Tuning a minibinder against dTTP/UTP pyrophosphatase

A phenylalanine in a loop of bacterial dTTP/UTP pyrophosphatase offers a binder a broad aromatic ring among acidic neighbours. A helix and a strand nearby complete the site studied here. All structures were computed, and the effect of each change was inferred from those models rather than measured.

Target sequence: MKGLDKLGKIILASKSPRRKEILEKINLDFKVVPSNIIEDFDRTNPSVFVQICANEKAKKVSLANHKNYVIGADTVVVLNKKILGKPQDINESQKMLESLSGKVHKVFTGVSVQNIDKKIKKSFYCMTEVELNKISKEIIEYYIKNYNPCDKAGSYGIQDWFSSQIKKINGCYYNVMGLPLSKVFKCLFELSMNNLNTK

Starting binder: MDDIDLSKFSDDELLELLRILKKIIDKYLDENWPLNERPDAGDLDQSDDPKVRFFFRTYALAFRTYNEYKLQQQ

Modelled complex:
């Protein structure tokens, strides 16, 4: 299969090392140009508002890079309709993980793929349900002390030691990491085929 | 349709506009779809209903304007 080379160098409008790592898995030719969007906004109704935020991240970078395909993304963790952000300190991290323990939470990621010169603006979202084992306070304390998860929404990383506490994932693993890789690939592949006019 | 000129709004006014538009959009979404069947944002941004298009596009514009304003002040 011809890869996505025909799209040229893609821009990831995100500082997230996890999103960079996800795109590296498919050997995508890309570079990182952070959007630096201030993200302190209400994202309730997350299926819509993660897409709006992803669109604005991609648009900001696209305006300075109008020949490139630009990928923007935004991810939120939701428990019982409440958005869980990044904890401010270790104490908030502890309380957040205790609230998630033994429950099902949802992870929403919005994605925007834009190219100004080609007049492309596509957006979509992905939702994934994550069920956790019931986790003792001692295990939570161990995780926080040894992995410093405060830089992550929901105060955990699915790809690290915390994966041992996950009972079930209903959806896309990479969506929980921060970018729904299969949907992103499908979007990019469809764009590459349209550019070739082979269909 | 004439776009609203937001360039003269203060950051506090933009935050209040975002809050009000968020409430309007949330009410529209809650009235028209179950939580698990919400439309893609692109469909709303291009809705055939001009009021829906206005609310979503104005929200995005206010969000962008606020971000530009705050980044210039830092």
């Amino acid at each position: 299969m011809k890869g996505l080379d025909k799209l040229g160098k893609i821009i990831l409008a995100s500082k997230s090392p996890r999103r960079k790592e996800i795109l590296e898995k498919i050997n995508l030719d890309f570079k990182v140009v952070p959007s630096n969007i201030i993200e302190d906004f209400d994202r309730t109704n997350p299926s819509v508002f993660v897409q709006i935020c992803a669109n604005e991240k991609a648009k900001k970078v696209s305006l300075a890079n109008h020949k490139n395909y630009v990928i923007g993304a935004d991810t939120v963790v939701v428990l019982n309709k409440k958005i869980l952000g990044k904890p401010q300190d270790i104490n908030e991290s502890q309380k957040m993980l205790e609230s998630l323990s033994g429950k099902v939470h949802k992870v929403f990621t919005g994605v925007s793929v834009q190219n100004i010169d080609k007049k492309i603006k596509k957006s979509f979202y992905c939702m994934t349900e994550v069920e956790l084992n019931k986790i003792s306070k001692e295990i939570i304390e161990y995780y926080i002390k040894n992995y410093n998860p405060c830089d992550k929404a929901g105060s955990y990383g699915i790809q690290d030691w915390f994966s041992s506490q996950i009972k079930k994932i209903n959806g896309c693993y990479y969506n929980v990491m921060g970018l729904p890789l299969s949907k992103v690939f499908k979007c990019l592949f469809e764009l590459s085929m349209n550019n070739l006019n082979t269909k | 349709m004439d776009d609203i000129d937001l360039s003269k709004f203060s950051d506090d006014e933009l935050l209040e506009l975002l809050r009000i538009l968020k409430k309007i959009i949330d009410k529209y979404l809650d009235e028209n779809w179950p939580l698990n069947e919400r439309p893609d944002a692109g469909d709303l941004d291009q809705s055939d209903d001009p009021k829906v298009r206005f609310f979503f596009r104005t929200y995005a514009l206010a969000f962008r304007t606020y971000n530009e304003y705050k980044l210039q002040q830092q």

The 74-residue binder had two helices joined by a loop. Its Leu18, Phe63 and Tyr66 lay against that ring, target Phe41. Each candidate was built on the baseline, the best design up to that point.

The first candidate changed binder Arg38 to Gln and Ala41 to Gly. The arginine had hydrogen-bonded to target Asn45 and touched Ser47, while the alanine lay against target Gln51. Once these changes were made, the binder was predicted to bind more tightly, and it became the baseline. The pose shifted, Gln38 grazed target Tyr125 and Met127, and Gly41 formed a backbone-to-backbone hydrogen bond with Tyr125. Glycine may have let the loop approach the strand, though neither change was tested alone.

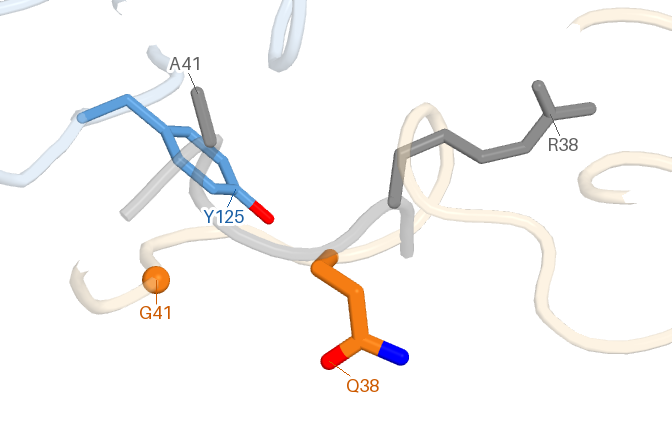
Binder Ala41 to Gly and Arg38 to Gln near target Tyr125, with the old binder laid onto the new pose, old side chains gray, new ones orange and target residues blue. Only one of the repeated predictions is pictured each time, with dashes for its possible hydrogen bonds; some don't hold up in repeat predictions, and the text doesn't count them.

Next, binder Gly41 went to Tyr and Leu44 to Ser. The glycine had bonded to target Tyr125, and the leucine had rested on target Val48 and Gln51. With both in place, predicted binding was far weaker than the baseline's. No reliable pose emerged. A bulky ring may not fit so near the strand, and serine offers little nonpolar surface.

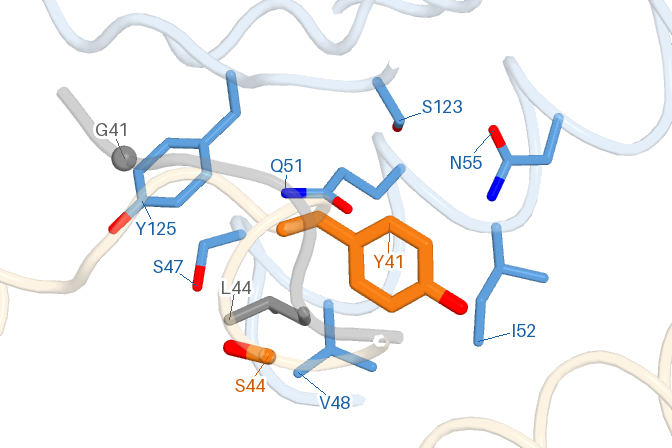
Binder Gly41 to Tyr and Leu44 to Ser, laid onto the earlier pose near target Val48, Gln51 and Tyr125.

Another candidate changed binder Leu15 and Leu18 to Lys, Asp26 to Asn and Gly41 to Ala. Both leucines had touched target Phe41, Asp26 had bonded to target Thr44 and Asn45, and Gly41 to Tyr125. The set amounted to a large downgrade in predicted binding. In a shifted pose, Lys18 paired with target Asp40 and Asn26 bonded to Thr44, but the backbone bonds to target Tyr125 and Met127 vanished. The new salt bridge apparently could not repay the lost packing and strand pairing.

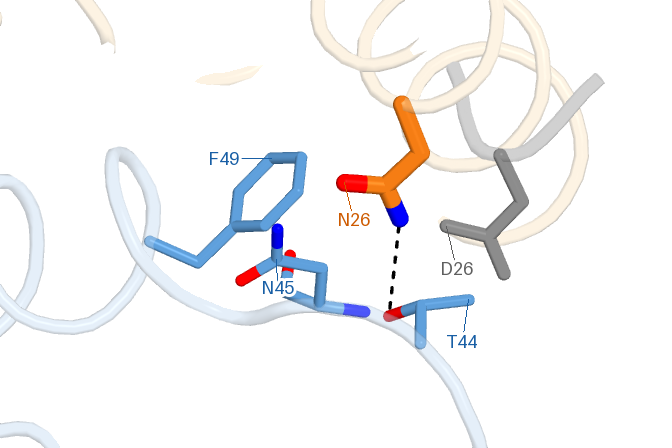
Binder Asp26 to Asn near target Thr44, Asn45 and Phe49.

Binder Asn32, which had no steady contact, then went to Ala, and Gln38, at the fringe of target Tyr125 and Met127, to Glu. Versus the baseline, this was probably the stronger binder, and both changes were kept. The Ala32 backbone bonded to target Asn45, binder Trp33 settled against target Asn45, Pro46 and Lys81, and Glu38 only brushed Tyr125. Alanine favors helices and may have steadied this stretch.

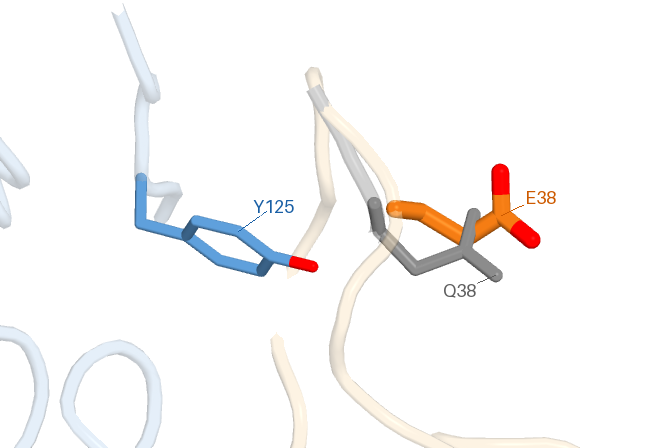
Binder Gln38 to Glu beside target Tyr125.

The next candidate changed binder Asp40 and Asp43 to Ser, Phe63 to His and Asn67 to Asp. The aspartates had engaged target Lys183 and Ser123 respectively, Phe63 had nestled among target Ile37, Phe41 and Ile52, and Asn67 had bonded to the target's Ile38 backbone. Once altered, the binder was expected to bind far more loosely, and the model could not place it confidently. Losing a salt bridge, putting a polar ring in a greasy patch and adding charge near an acidic loop could each have contributed.

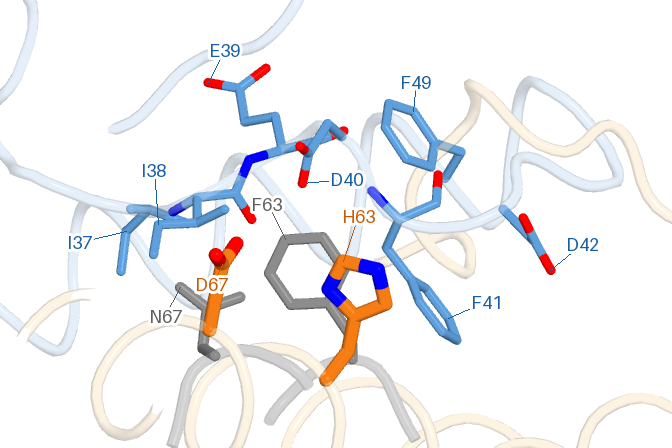
Binder Phe63 to His and Asn67 to Asp, laid onto the earlier pose near target Ile37, Ile38 and Phe41.

Binder Asp26, by now without a steady contact, was changed to Asn alone. With Asn26 in place, predicted binding was about the same, so the baseline stayed. The asparagine also found no partner, which probably explains the indifference.

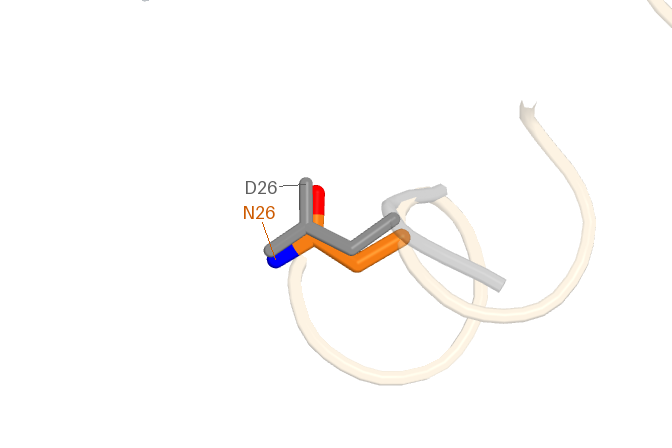
Binder Asp26 to Asn, with no target residue close enough to draw.

Binder Asp43 and Asp45 were then both lengthened to Glu. Asp43 had paired backbones with target Ser123, and Asp45 had skimmed target Gln51. This counted as a downgrade to modelled binding. Glu45 gained a salt bridge to target Lys121, but Glu43 lost the backbone bond, and binder Trp33 left target Pro46 and Lys81. The loop's fit seemed to matter more than an added charge pair.

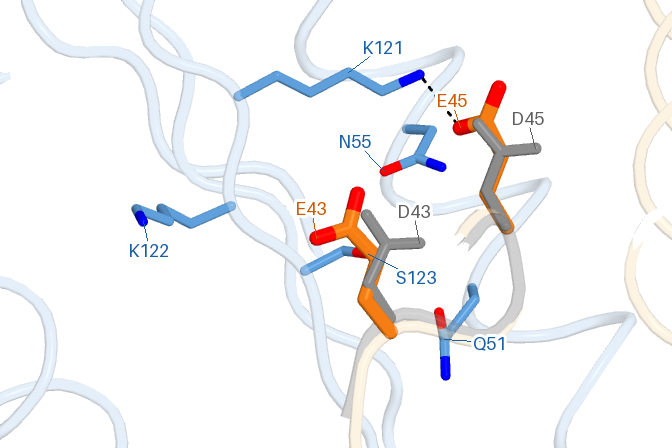
Binder Asp43 to Glu and Asp45 to Glu near target Gln51, Lys121 and Ser123.

Binder Leu44 to Ser was tried by itself. The leucine had packed against target Ser47, Val48, Gln51 and Tyr125. Against the baseline, this was probably the weaker binder. Serine added a hydrogen bond to Gln51 but gave up the packing, suggesting that this spot between the target's helix and strand needs nonpolar bulk.

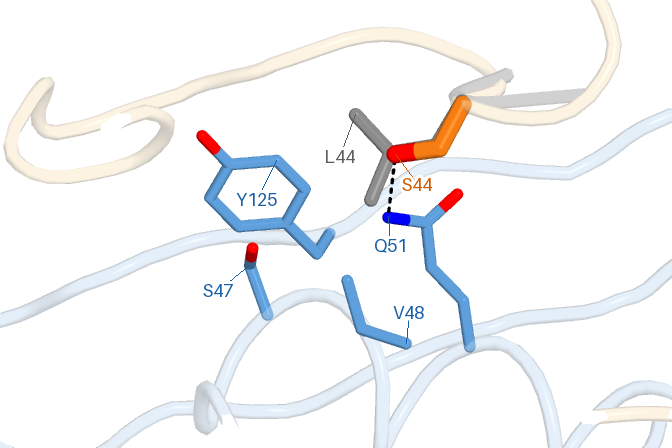
Binder Leu44 to Ser among target Ser47, Val48, Gln51 and Tyr125.

Binder Asn67, which touched target Ile38 and bonded to its backbone, then went to Gln. Once lengthened here, the binder was predicted to hold more tightly, and the change was carried forward. Gln67 made the same contacts, so they do not explain the gain. Farther away, binder Leu35 gained a backbone bond to target Tyr125, perhaps through slight reseating.

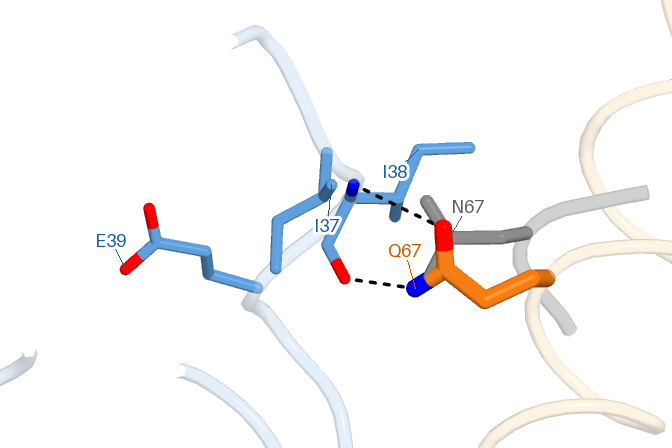
Binder Asn67 to Gln beside target Ile37, Ile38 and Glu39.

Binder Lys51, which had no lasting target contact, was changed to Phe. With Phe51 in place, predicted binding was weaker. The ring found no partner either, but the bond from binder Leu35 to target Tyr125 disappeared. Any effect was presumably indirect.

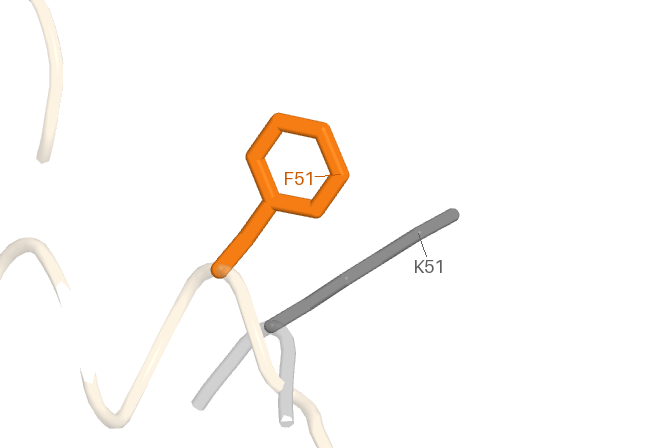
Binder Lys51 to Phe, with no target residue within drawing range.

The following candidate changed binder Leu29 to Ser and Pro39 to Asp. The leucine had leaned on target Thr44, and the proline had paired backbones with target Met127. The pair was a large downgrade to computed binding. The pose moved, and neither new residue kept a steady contact. Proline's rigidity may have shaped the loop for the strand, though the lost leucine could also have mattered.

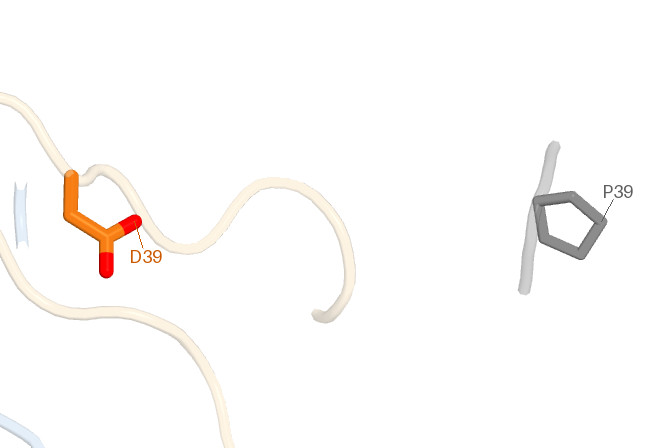
Binder Pro39 to Asp, with the old binder laid onto the new pose and no target residue close enough to draw.

Then binder Asp26 went to Asn, Glu38 to Gln, Lys51 to Phe and Gln72 to Arg. Only Glu38 had reached the target, lightly, at Tyr125 and Met127. Versus the baseline, this was probably the stronger binder, and it took over. The new residues added no contacts, but binder Lys22 formed a salt bridge with target Asp42, and binder Tyr59 bonded to target Thr44. A less negative binder may suit the acidic loop. Still, Asn26 alone had been neutral and Phe51 alone unfavorable, so no single change earned the credit.

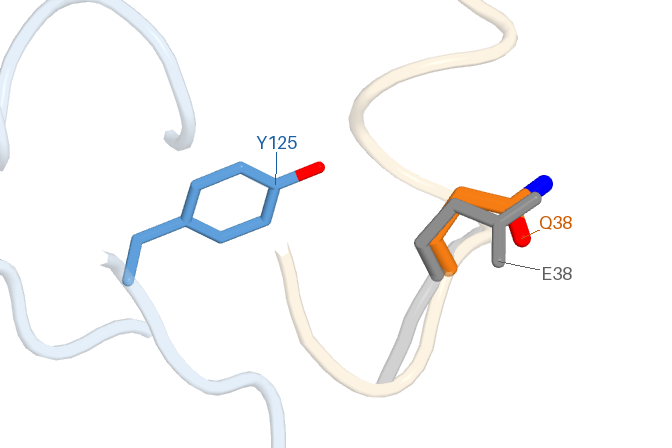
Binder Glu38 to Gln beside target Tyr125.

Binder Phe55 to Tyr came together with Tyr59 to Leu. Phe55 had touched target Asn45 and Val48. Tyr59 had packed against target Phe41, Val48, Phe49 and Ile52 while bonding to Asp42 and Thr44. Once changed, the binder was predicted to bind far more loosely. Tyr55 lost Val48, and Leu59 lost Phe41 and the hydrogen bonds. Tyrosine's combination of ring and hydroxyl at position 59 was plausibly the larger loss.

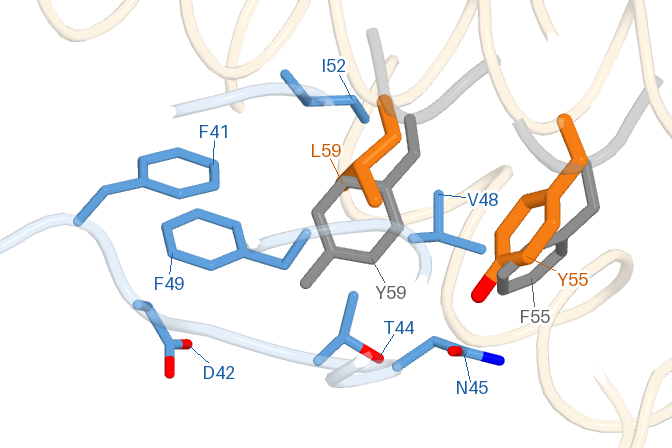
Binder Tyr59 to Leu and Phe55 to Tyr near target Phe41, Asp42, Thr44, Val48 and Phe49.

Binder Gln38, still skimming target Tyr125 and Met127, went to Ser, while Gln67, bonded to target Ile38, returned to Asn. With these in place, predicted binding was about equal, and the baseline stood. Both positions kept their contacts. Glutamine's earlier advantage at 67 may have depended on context or been offset by the serine.

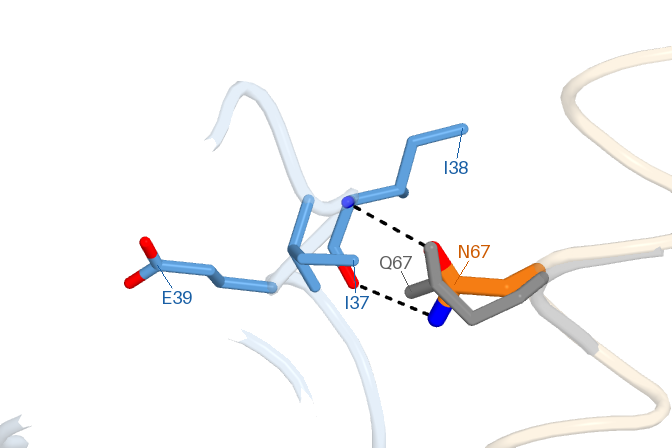
Binder Gln67 to Asn beside target Ile37, Ile38 and Glu39.

Binder Leu44 then went to Thr and Gln67 to Arg. The leucine had packed against target Val48, Gln51 and Tyr125, and the glutamine had held Ile38. The result was a downgrade to expected binding. Arg67 kept its bond and added a salt bridge to target Glu56, while Thr44 bonded to Gln51 but lost the packing. The resemblance to the serine result pointed to position 44, without isolating it.

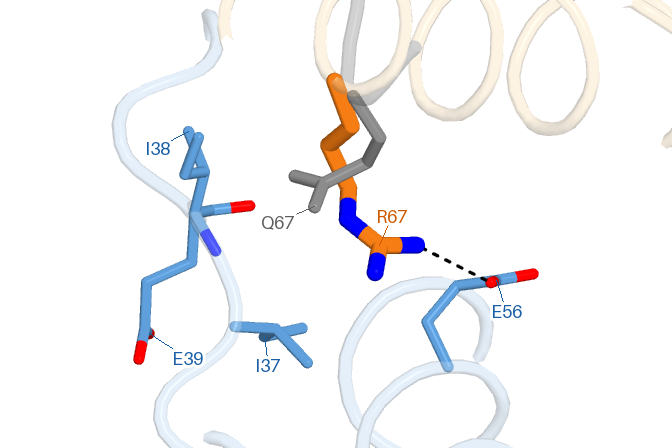
Binder Gln67 to Arg near target Ile37, Ile38, Glu39 and Glu56.

The best design therefore differed from the start by Asn26, Ala32, Gln38, Gly41, Phe51, Gln67 and Arg72. Its modelled interface was confident, and its predicted binding was far better.

Final binder: MDDIDLSKFSDDELLELLRILKKIINKYLDEAWPLNEQPDGGDLDQSDDPFVRFFFRTYALAFRTYQEYKLRQQ

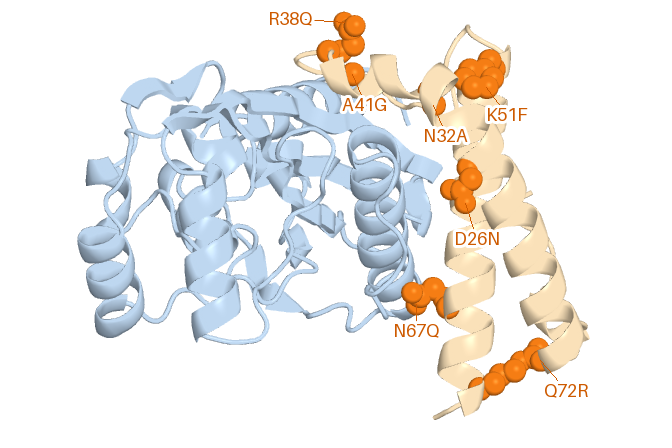
The final complex, with the target pale blue, the binder pale orange and side chains that differ from the start as orange spheres.

The predictions favored nonpolar cover for target Phe41, Val48, Phe49 and Ile52, supplied by binder Leu18, Leu44 and the aromatic rings at 55, 59 and 63. The tyrosine at 59 also offered a hydroxyl to the target's loop, and a neutral amide at 67 suited the backbone of target Ile38. Along target Ser123, Tyr125 and Met127, they favored backbone pairing from a binder loop with Pro39, Gly41 and Asp43, beside an Asp40 that met target Lys183. They disfavored candidates that enlarged binder Gly41, made Leu44 small and polar, or traded packing and backbone bonds for a new salt bridge.